# Side-chain variation in a minibinder against a flavodoxin domain-containing protein

The target was a flavodoxin domain-containing protein from Eubacteriales.

Target sequence: MNSIILYGSCYGTSMRYAQALAKETGLRCVSCDQAPALRDYDRLFYVGGLYAGGVWGLSAALRKLPTDARTELILLTVGLADPEDPENRKNIKASAQKQIPGWLFQRTRIFHLRGGIDYQKLKFKHKTMMKMLYRKVKKIPPDQQNAETKAMIETYGQTVDFVDFNRLRPVIEQLSL

Starting minibinder sequence: HFSKAEYEREYEYARATYKTSKDPEIRRSAIETLDFFRNELILLDGGELSESAKERRRRFLRR

This is the structural model for those sequences.
């Protein structure tokens, strides 16, 4: 089994989880922008933050797979809302399904993590993108806002850290790493 | 998904930031942001990006 860990690094908590998983498993871990050719890997771990109802960088990373790939995807989502909320899990799965080709989605397992954000340490470009997103989503009527949207609105401009490395235990145990 | 007006507003904000900031990292990030929004506006108008612009856009979205 040839496995690699990729992470999308919009906020840094995805990297923290990816590096912790790599330390526990010994697997190769790289930022998605430095990913090698993926043809030789049977299993791809992608650790990415939730953004606008999708996973940051996931679509770009998946374009690196050949069209005849038999790769399985282990998707670790990093959100601001409660990862144990069943409605939140359902919404995340639906969003990921839109980003993932149908053949690969049938080979995808999703694990839900909780991250954080420090607006004081965001680069100008990330602050700009979050500002645009915030302005757009706060116009959504509150009874139509999903859990990730509510959490994003409630934490906007703040420093929060909900990282819990114990949430990596199911990933290791269920995949016999 | 953002409108043309939303991209134009943030483009002008990034331009103002570049002109007024003395911090090299903020200036560099502002330039990257200007490049990204210019390219998004080209795409919204049905235009096509050069290969180097496509690569810069991919880097921006990954980082």
């Amino acid at each position: 089994m040839n496995s690699i860990i990729l992470y999308g690094s919009c906020y840094g908590t995805s990297m923290r989880y990816a590096q912790a998983l790599a330390k526990e498993t010994g697997l190769r871990c790289v930022s998605c922008d430095q990913a090698p050719a993926l043809r030789d890997y049977d299993r791809l771990f992608y650790v990415g933050g939730l953004y606008a109802g999708g996973v940051w960088g996931l679509s770009a990373a998946l374009r690196k797979l050949p069209t005849d790939a038999r790769t399985e995807l282990i998707l670790l989502t990093v959100g601001l809302a409660d990862p144990e909320d069943p409605e939140n899990r359902k919404n995340i799965k639906a969003s990921a399904q839109k980003q993932i080709p149908g053949w690969l989605f049938q080979r995808t397992r999703i694990f839900h993590l909780r991250g954080g954000i420090d607006y004081q340490k965001l680069k100008f470009k990330h602050k700009t993108m979050m500002k645009m997103l915030y302005r757009k989503v706060k116009k959504i009527p509150p009874d139509q806002q999903n859990a990730e949207t509510k959490a994003m609105i409630e934490t906007y401009g703040q420093t929060v850290d909900f990282v819990d490395f114990n949430r990596l235990r199911p990933v290791i145990e269920q995949l016999s790493l | 998904h953002f409108s043309k007006a939303e991209y134009e507003r943030e483009y002008e904000y990034a331009r103002a930031t570049y002109k007024t900031s003395k911090d090299p990292e903020i200036r560099r990030s502002a330039i990257e942001t200007l490049d990204f929004f210019r390219n998004e506006l080209i795409l919204l108008d049905g235009g096509e990006l050069s290969e180097s612009a496509k690569e810069r856009r991919r880097r921006f979205l990954r980082r």

All structures were modeled, and the effects on binding are predictions that have not been tested by experiment.

## Helix 3 and the C-terminus

The first trial made the mutation F60D in helix 3 of the starting design, which served as the initial reference. Binder F60 lay against target K125 and also formed a backbone hydrogen bond with it. The variant ranked lower and was set aside. It could not be placed reliably on the target, so its contacts were unknown. Although aspartate complements the charge of lysine, it was probably a poor substitute for a ring resting along the lysine's hydrocarbon stem.

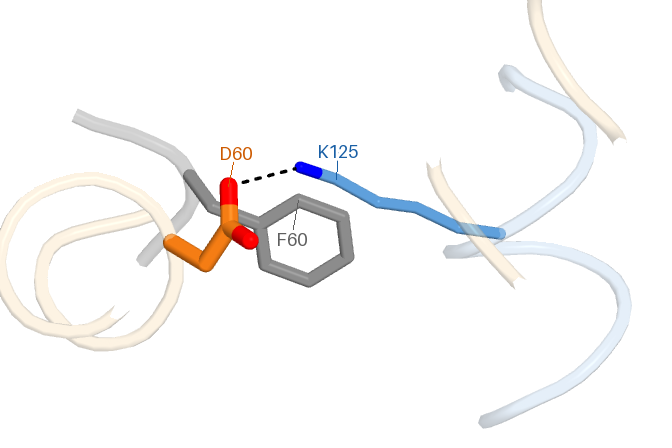
F60D beside target K125, with the old side chain in gray, the new one in orange and target residues in blue. Each close-up shows one of several predicted models, with close polar atoms joined by dashes; the text follows the consensus of the predictions, so the two can differ.

R63S changed the binder's terminal arginine, which formed a salt bridge with target D33 and a backbone hydrogen bond to target H126. This variant was predicted to bind far more tightly and became the reference. Serine gave up the salt bridge but stayed against D33, kept the bond to H126, and added hydrogen bonds to target S9 and K125. A small polar residue may have let the chain end settle closer to these partners.

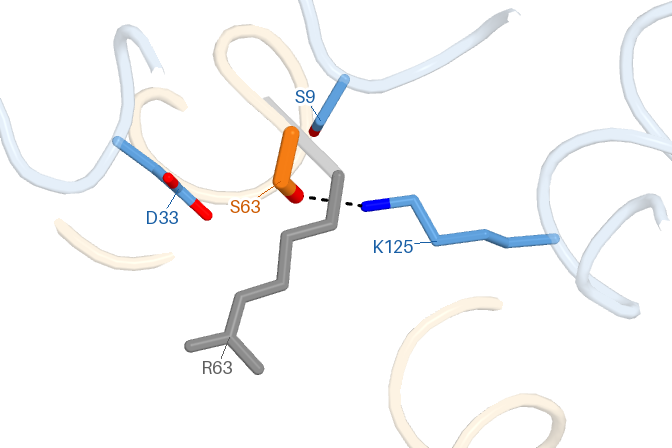
R63S with target S9, D33 and K125.

## Contacts around target F124 and M129

F36W + L61F enlarged two binder residues: F36 in helix 2, which touched target M129, and L61 in helix 3, which shared a backbone-to-backbone hydrogen bond with target G57. The ranking was essentially unchanged, and the reference was retained. F61 lay against target W56 and made a backbone hydrogen bond to it, whereas W36 found no consistent partner. Other contacts also lapsed, including that of binder F37 with M129. Gains and losses may have canceled.

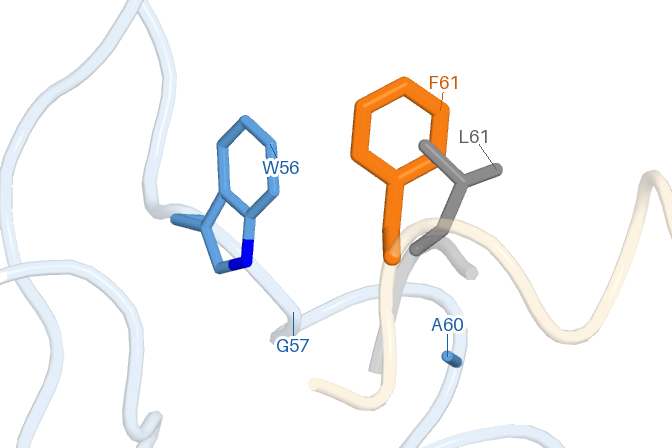
L61F with target W56, G57 and A60.

In A14T + F36Y, the replaced residues were A14 of helix 1, which rested on target F124, and again F36, beside target M129. The pair ranked higher, and both mutations were carried forward. T14 and Y36 kept the same partners, while binder R62 gained contact with target D33 and binder Y13 and T33 ceased to pack against F124. These contacts did not clearly explain the gain, and neither mutation could be credited alone. Tyrosine did preserve the methionine contact that tryptophan had lost, perhaps because its shape is closer to that of phenylalanine.

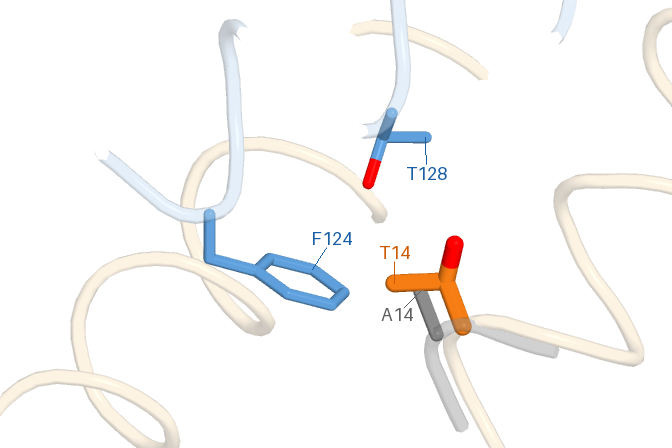
A14T with target F124 and T128.

## The N-terminal segment and the helical faces

F2L + R9A altered the binder's N-terminal loop and helix 1. F2 packed against target M132, L133 and K136, while R9 lay along target R135 despite their shared positive charge. The result was expected to be a far weaker binder and was not kept. L2 touched target M132, R135 and K136 but no longer L133, and A9 made no lasting contact. Binder H1 lost its hydrogen bond to K136, and binder E6 moved its salt bridge from K136 to target K139. Smaller side chains may have seated this end of the binder less well, although their separate effects were unresolved.

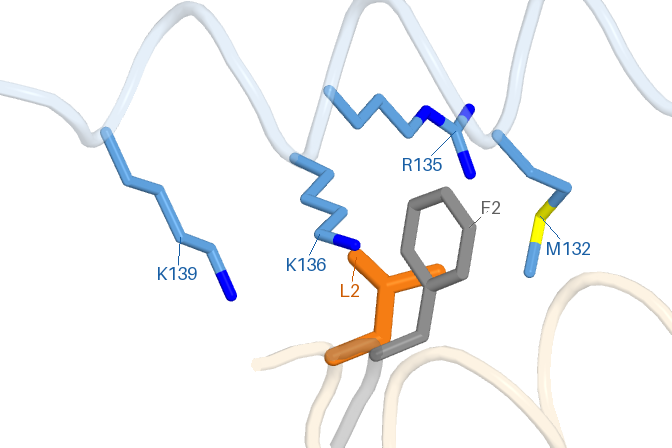
F2L with target M132, R135, K136 and K139, the old binder superimposed on the new pose.

E6Y + A30W replaced a helix 1 glutamate that formed a salt bridge with target K136 and a helix 2 alanine that touched target F124. This variant ranked far below the reference, and modeling gave no dependable arrangement of the complex. Tyrosine could not supply the negative charge, and tryptophan may have been too large for a space occupied by a methyl group. Either could have accounted for the decline.

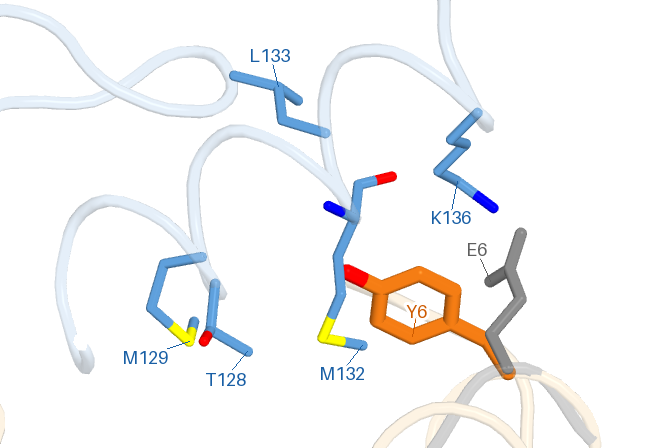
E6Y overlaid on the reference pose, near target M132, L133 and K136.

T33Y + S63Y introduced tyrosine in helix 2 and at the C-terminus. Binder T33 only grazed target F124, K125 and T128, whereas S63 lay against target D33 and hydrogen-bonded to target S9, K125 and H126. The variant was predicted to bind far more weakly and was discarded. Its position on the target was too uncertain for contacts to be assigned. Crowding was plausible at either site, and at position 63 it would agree with the earlier advantage of serine over arginine.

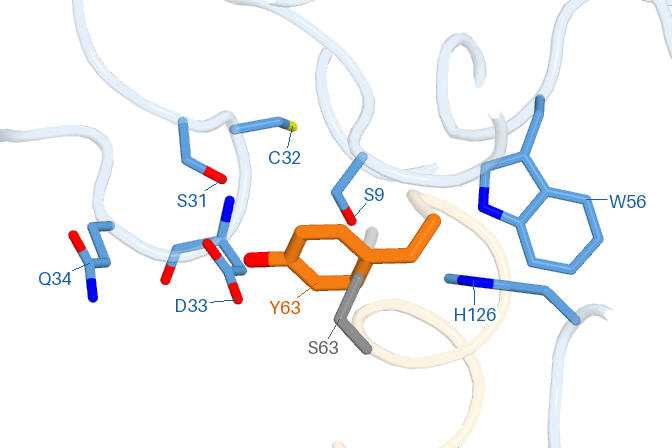
S63Y overlaid on the reference pose, among target S9, C32, D33, W56 and H126.

S29D + F60N changed two neighbors of target K125. Binder S29, in helix 2, hydrogen-bonded to its backbone and touched target F124, while F60 packed against K125 and target M129. The combination ranked far lower, leaving the reference in place. D29 touched target K123 and F124, and its hydrogen bond moved to the F124 backbone. N60 hydrogen-bonded to K125 but lacked the ring's packing, and binder F37 also lost M129. As with F60D, polar chemistry seemed a poor exchange for nonpolar surface, though S29D may have contributed.

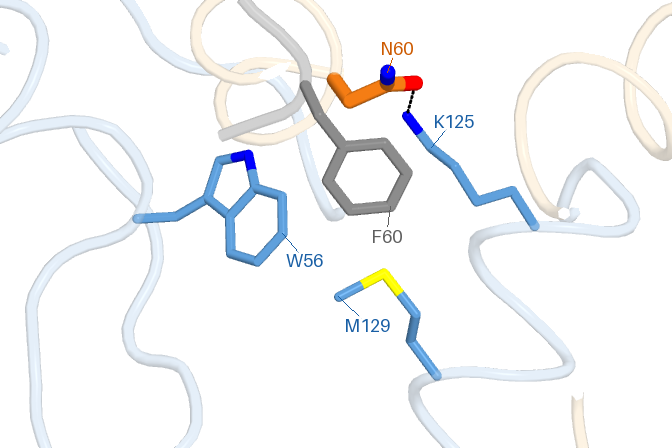
F60N with target W56, K125 and M129.

## Charged surfaces near target R135 and D33

R9L was tested alone, removing the helix 1 arginine that lay against the like-charged target R135. The variant was expected to be a weaker binder than the reference. Leucine made only marginal contact with R135, and binder F60 lost its packing against target M129. Arginine side chains can stack despite their charge, so the contact made by R9 may have been worth more than the repulsion cost.

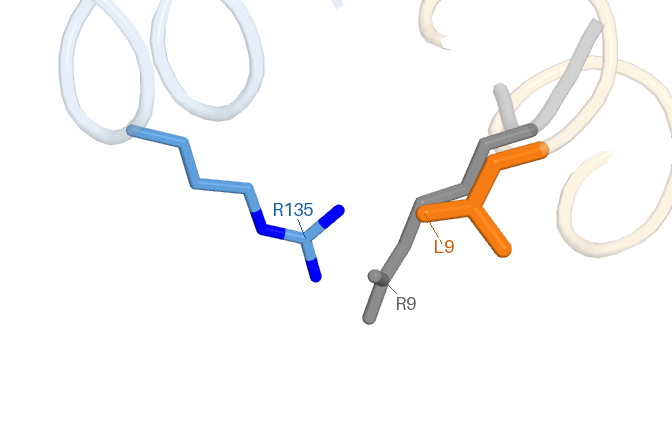
R9L beside target R135.

Y13E + R62A combined mutations in helices 1 and 3. Binder Y13 only brushed target K131, and R62 rested against target C32, D33 and A60. Predicted to bind more tightly, this variant became the new reference. E13 formed salt bridges with target K131 and R135, and A62 still reached C32 and D33. An acid facing these basic residues offered a likely explanation, although the effect of shortening residue 62 was not separated from it. The gain came despite new like-charge approaches of binder R57 to target R63 and binder R58 to target K64.

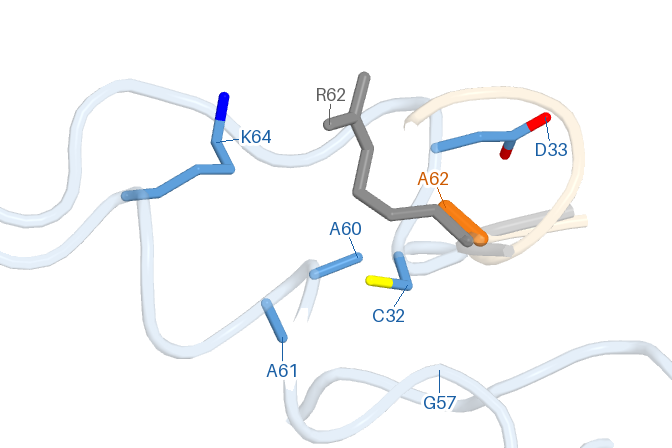
R62A with target C32, D33, A60 and K64.

## The target helix from F124 to K136

I26V + F60P shortened I26 of helix 2, which touched target F124, and replaced F60, which lay against target K125 and M129. The variant ranked far lower and was dropped. The binder shifted on the target: V26 had no persistent partner, P60 met target D33 instead, and the hydrogen bonds from binder positions 29 and 60 to K125 disappeared. Proline lacks both an aromatic ring and an amide hydrogen, so it may have disturbed the packing and the end of helix 3 together. The share due to I26V remained unknown.

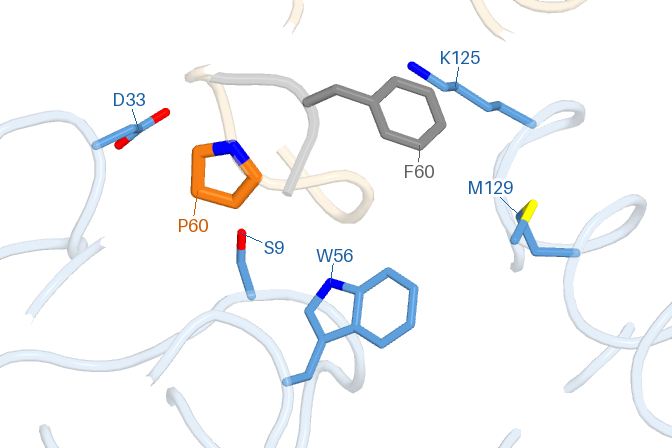
F60P with target D33, W56, K125 and M129.

Y7L + E10G altered two helix 1 residues that touched target M132, of which E10 also formed salt bridges with target K131 and R135. The pair was predicted to bind more weakly than the reference. L7 and G10 scarcely reached M132, and the salt bridges from position 10 were gone. Reduced coverage of the methionine and lost charge pairing were both plausible causes, as was glycine's tendency to destabilize helices.

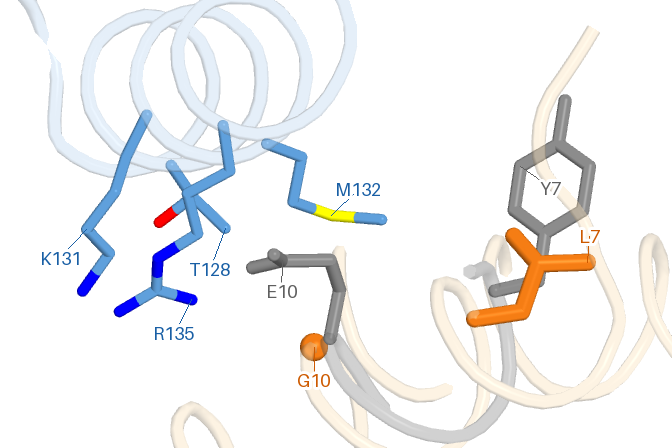
Y7L + E10G with target T128, K131, M132 and R135.

F2H + E6I changed the N-terminal region, where binder F2 now sat among target Y51, A52, M132, L133 and K136, and E6 both packed against K136 and paired with its charge. The variant was expected to be a much weaker binder and was not adopted. H2 retained only a glancing contact with target K139. I6 lay against target R135, K136 and K139 but could form no salt bridge, and binder H1 lost its hydrogen bond to K136. The new packing apparently did not make up for the vacated hydrophobic site and the missing charge.

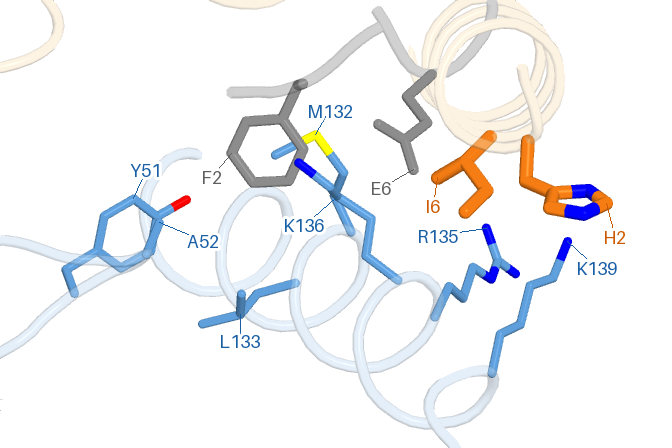
F2H + E6I with target Y51, M132, L133, R135, K136 and K139.

E6D + F37S shortened the acid paired with target K136 and removed a helix 2 ring that contacted target T128, M129 and M132. This design ranked below the reference. D6 lost the salt bridge and only skimmed M132, while S37 made no stable contact. Position 6 therefore seemed to need reach as well as charge, and serine was probably too small and polar to cover the methionines. The trial did not show which loss mattered more.

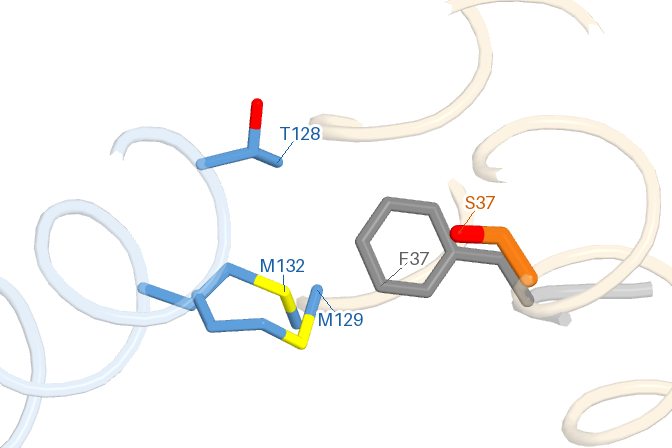
F37S with target T128, M129 and M132.

## Helix 1 and the terminal loop

Y7L + S63R replaced the tyrosine on target M132 and the terminal serine, which at this stage touched target D33 and hydrogen-bonded to target W56, K125 and H126. The variant was predicted to bind more weakly, so the reference stood. L7 again made little contact with M132. Binder R63 kept D33 and H126 as partners, but formed no salt bridge and lost the bonds to W56 and K125. This agreed with the earlier preference for serine, although Y7L could also have carried a cost.

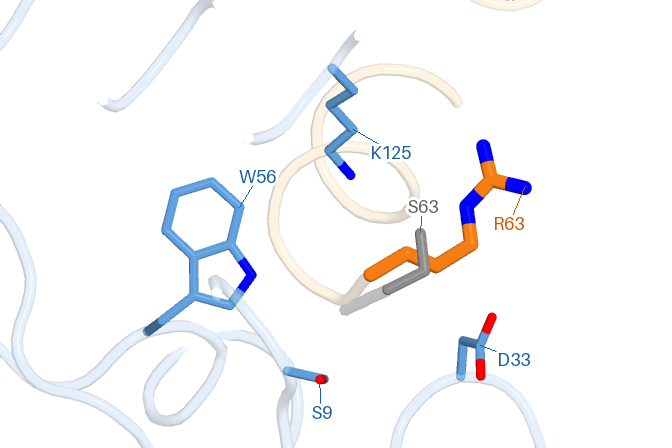
S63R with target S9, D33, W56 and K125.

E6R + E10L replaced the helix 1 glutamates that formed salt bridges with the target, E6 with K136 and E10 with K131 and R135. The variant ranked far lower, and no trustworthy model of its complex emerged. Removing both acids while adding a positive charge probably left helix 1 poorly matched to this basic surface.

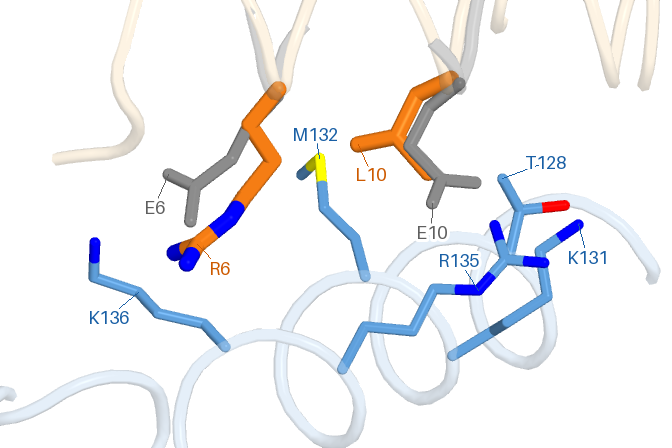
E6R + E10L overlaid on the reference pose, with target K131, M132, R135 and K136.

## The interface as a whole

The best design carried Y13E + A14T + F36Y + R62A + R63S. It ranked far higher than the starting design, and its interface was modeled with confidence.

Final minibinder sequence: HFSKAEYEREYEETRATYKTSKDPEIRRSAIETLDYFRNELILLDGGELSESAKERRRRFLAS

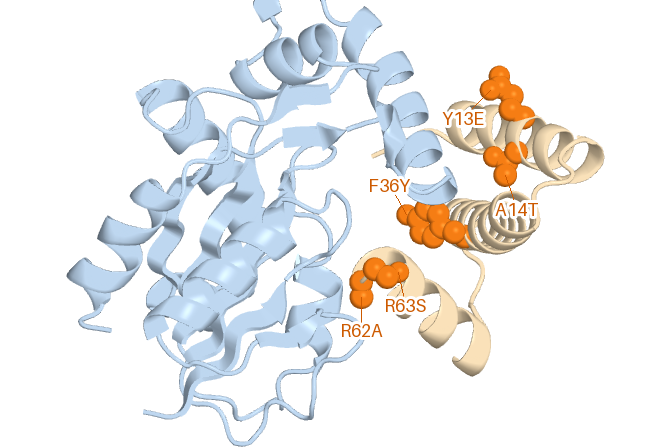
The final complex, with the target in pale blue, the binder in pale orange and the side chains that differ from the start as orange spheres.

The predictions favored a binder that covered the nonpolar surface of the target from F124 to K136. Aromatic binder residues supplied much of this coverage: F2 at target Y51, M132 and L133, Y7 at M132, Y36 and F37 around M129, and F60 against K125 and M129. Target F124 was surrounded by the smaller binder residues T14, T17, I26, S29 and A30. Glutamates at binder positions 6, 10 and 13 matched target K131, R135 and K136, while a small polar serine at position 63 hydrogen-bonded to target W56, K125 and H126. Alanine sufficed at position 62.

Single mutations supported binder F60, S63 and R9 most directly, the last despite its like-charged neighbor, and the other preferences were inferred from paired mutations and modeled contacts. The predictions disfavored variants that removed the rings at positions 2, 7, 37 or 60, shortened or removed the acids at 6 and 10, or placed bulky side chains at 30, 33 or 63.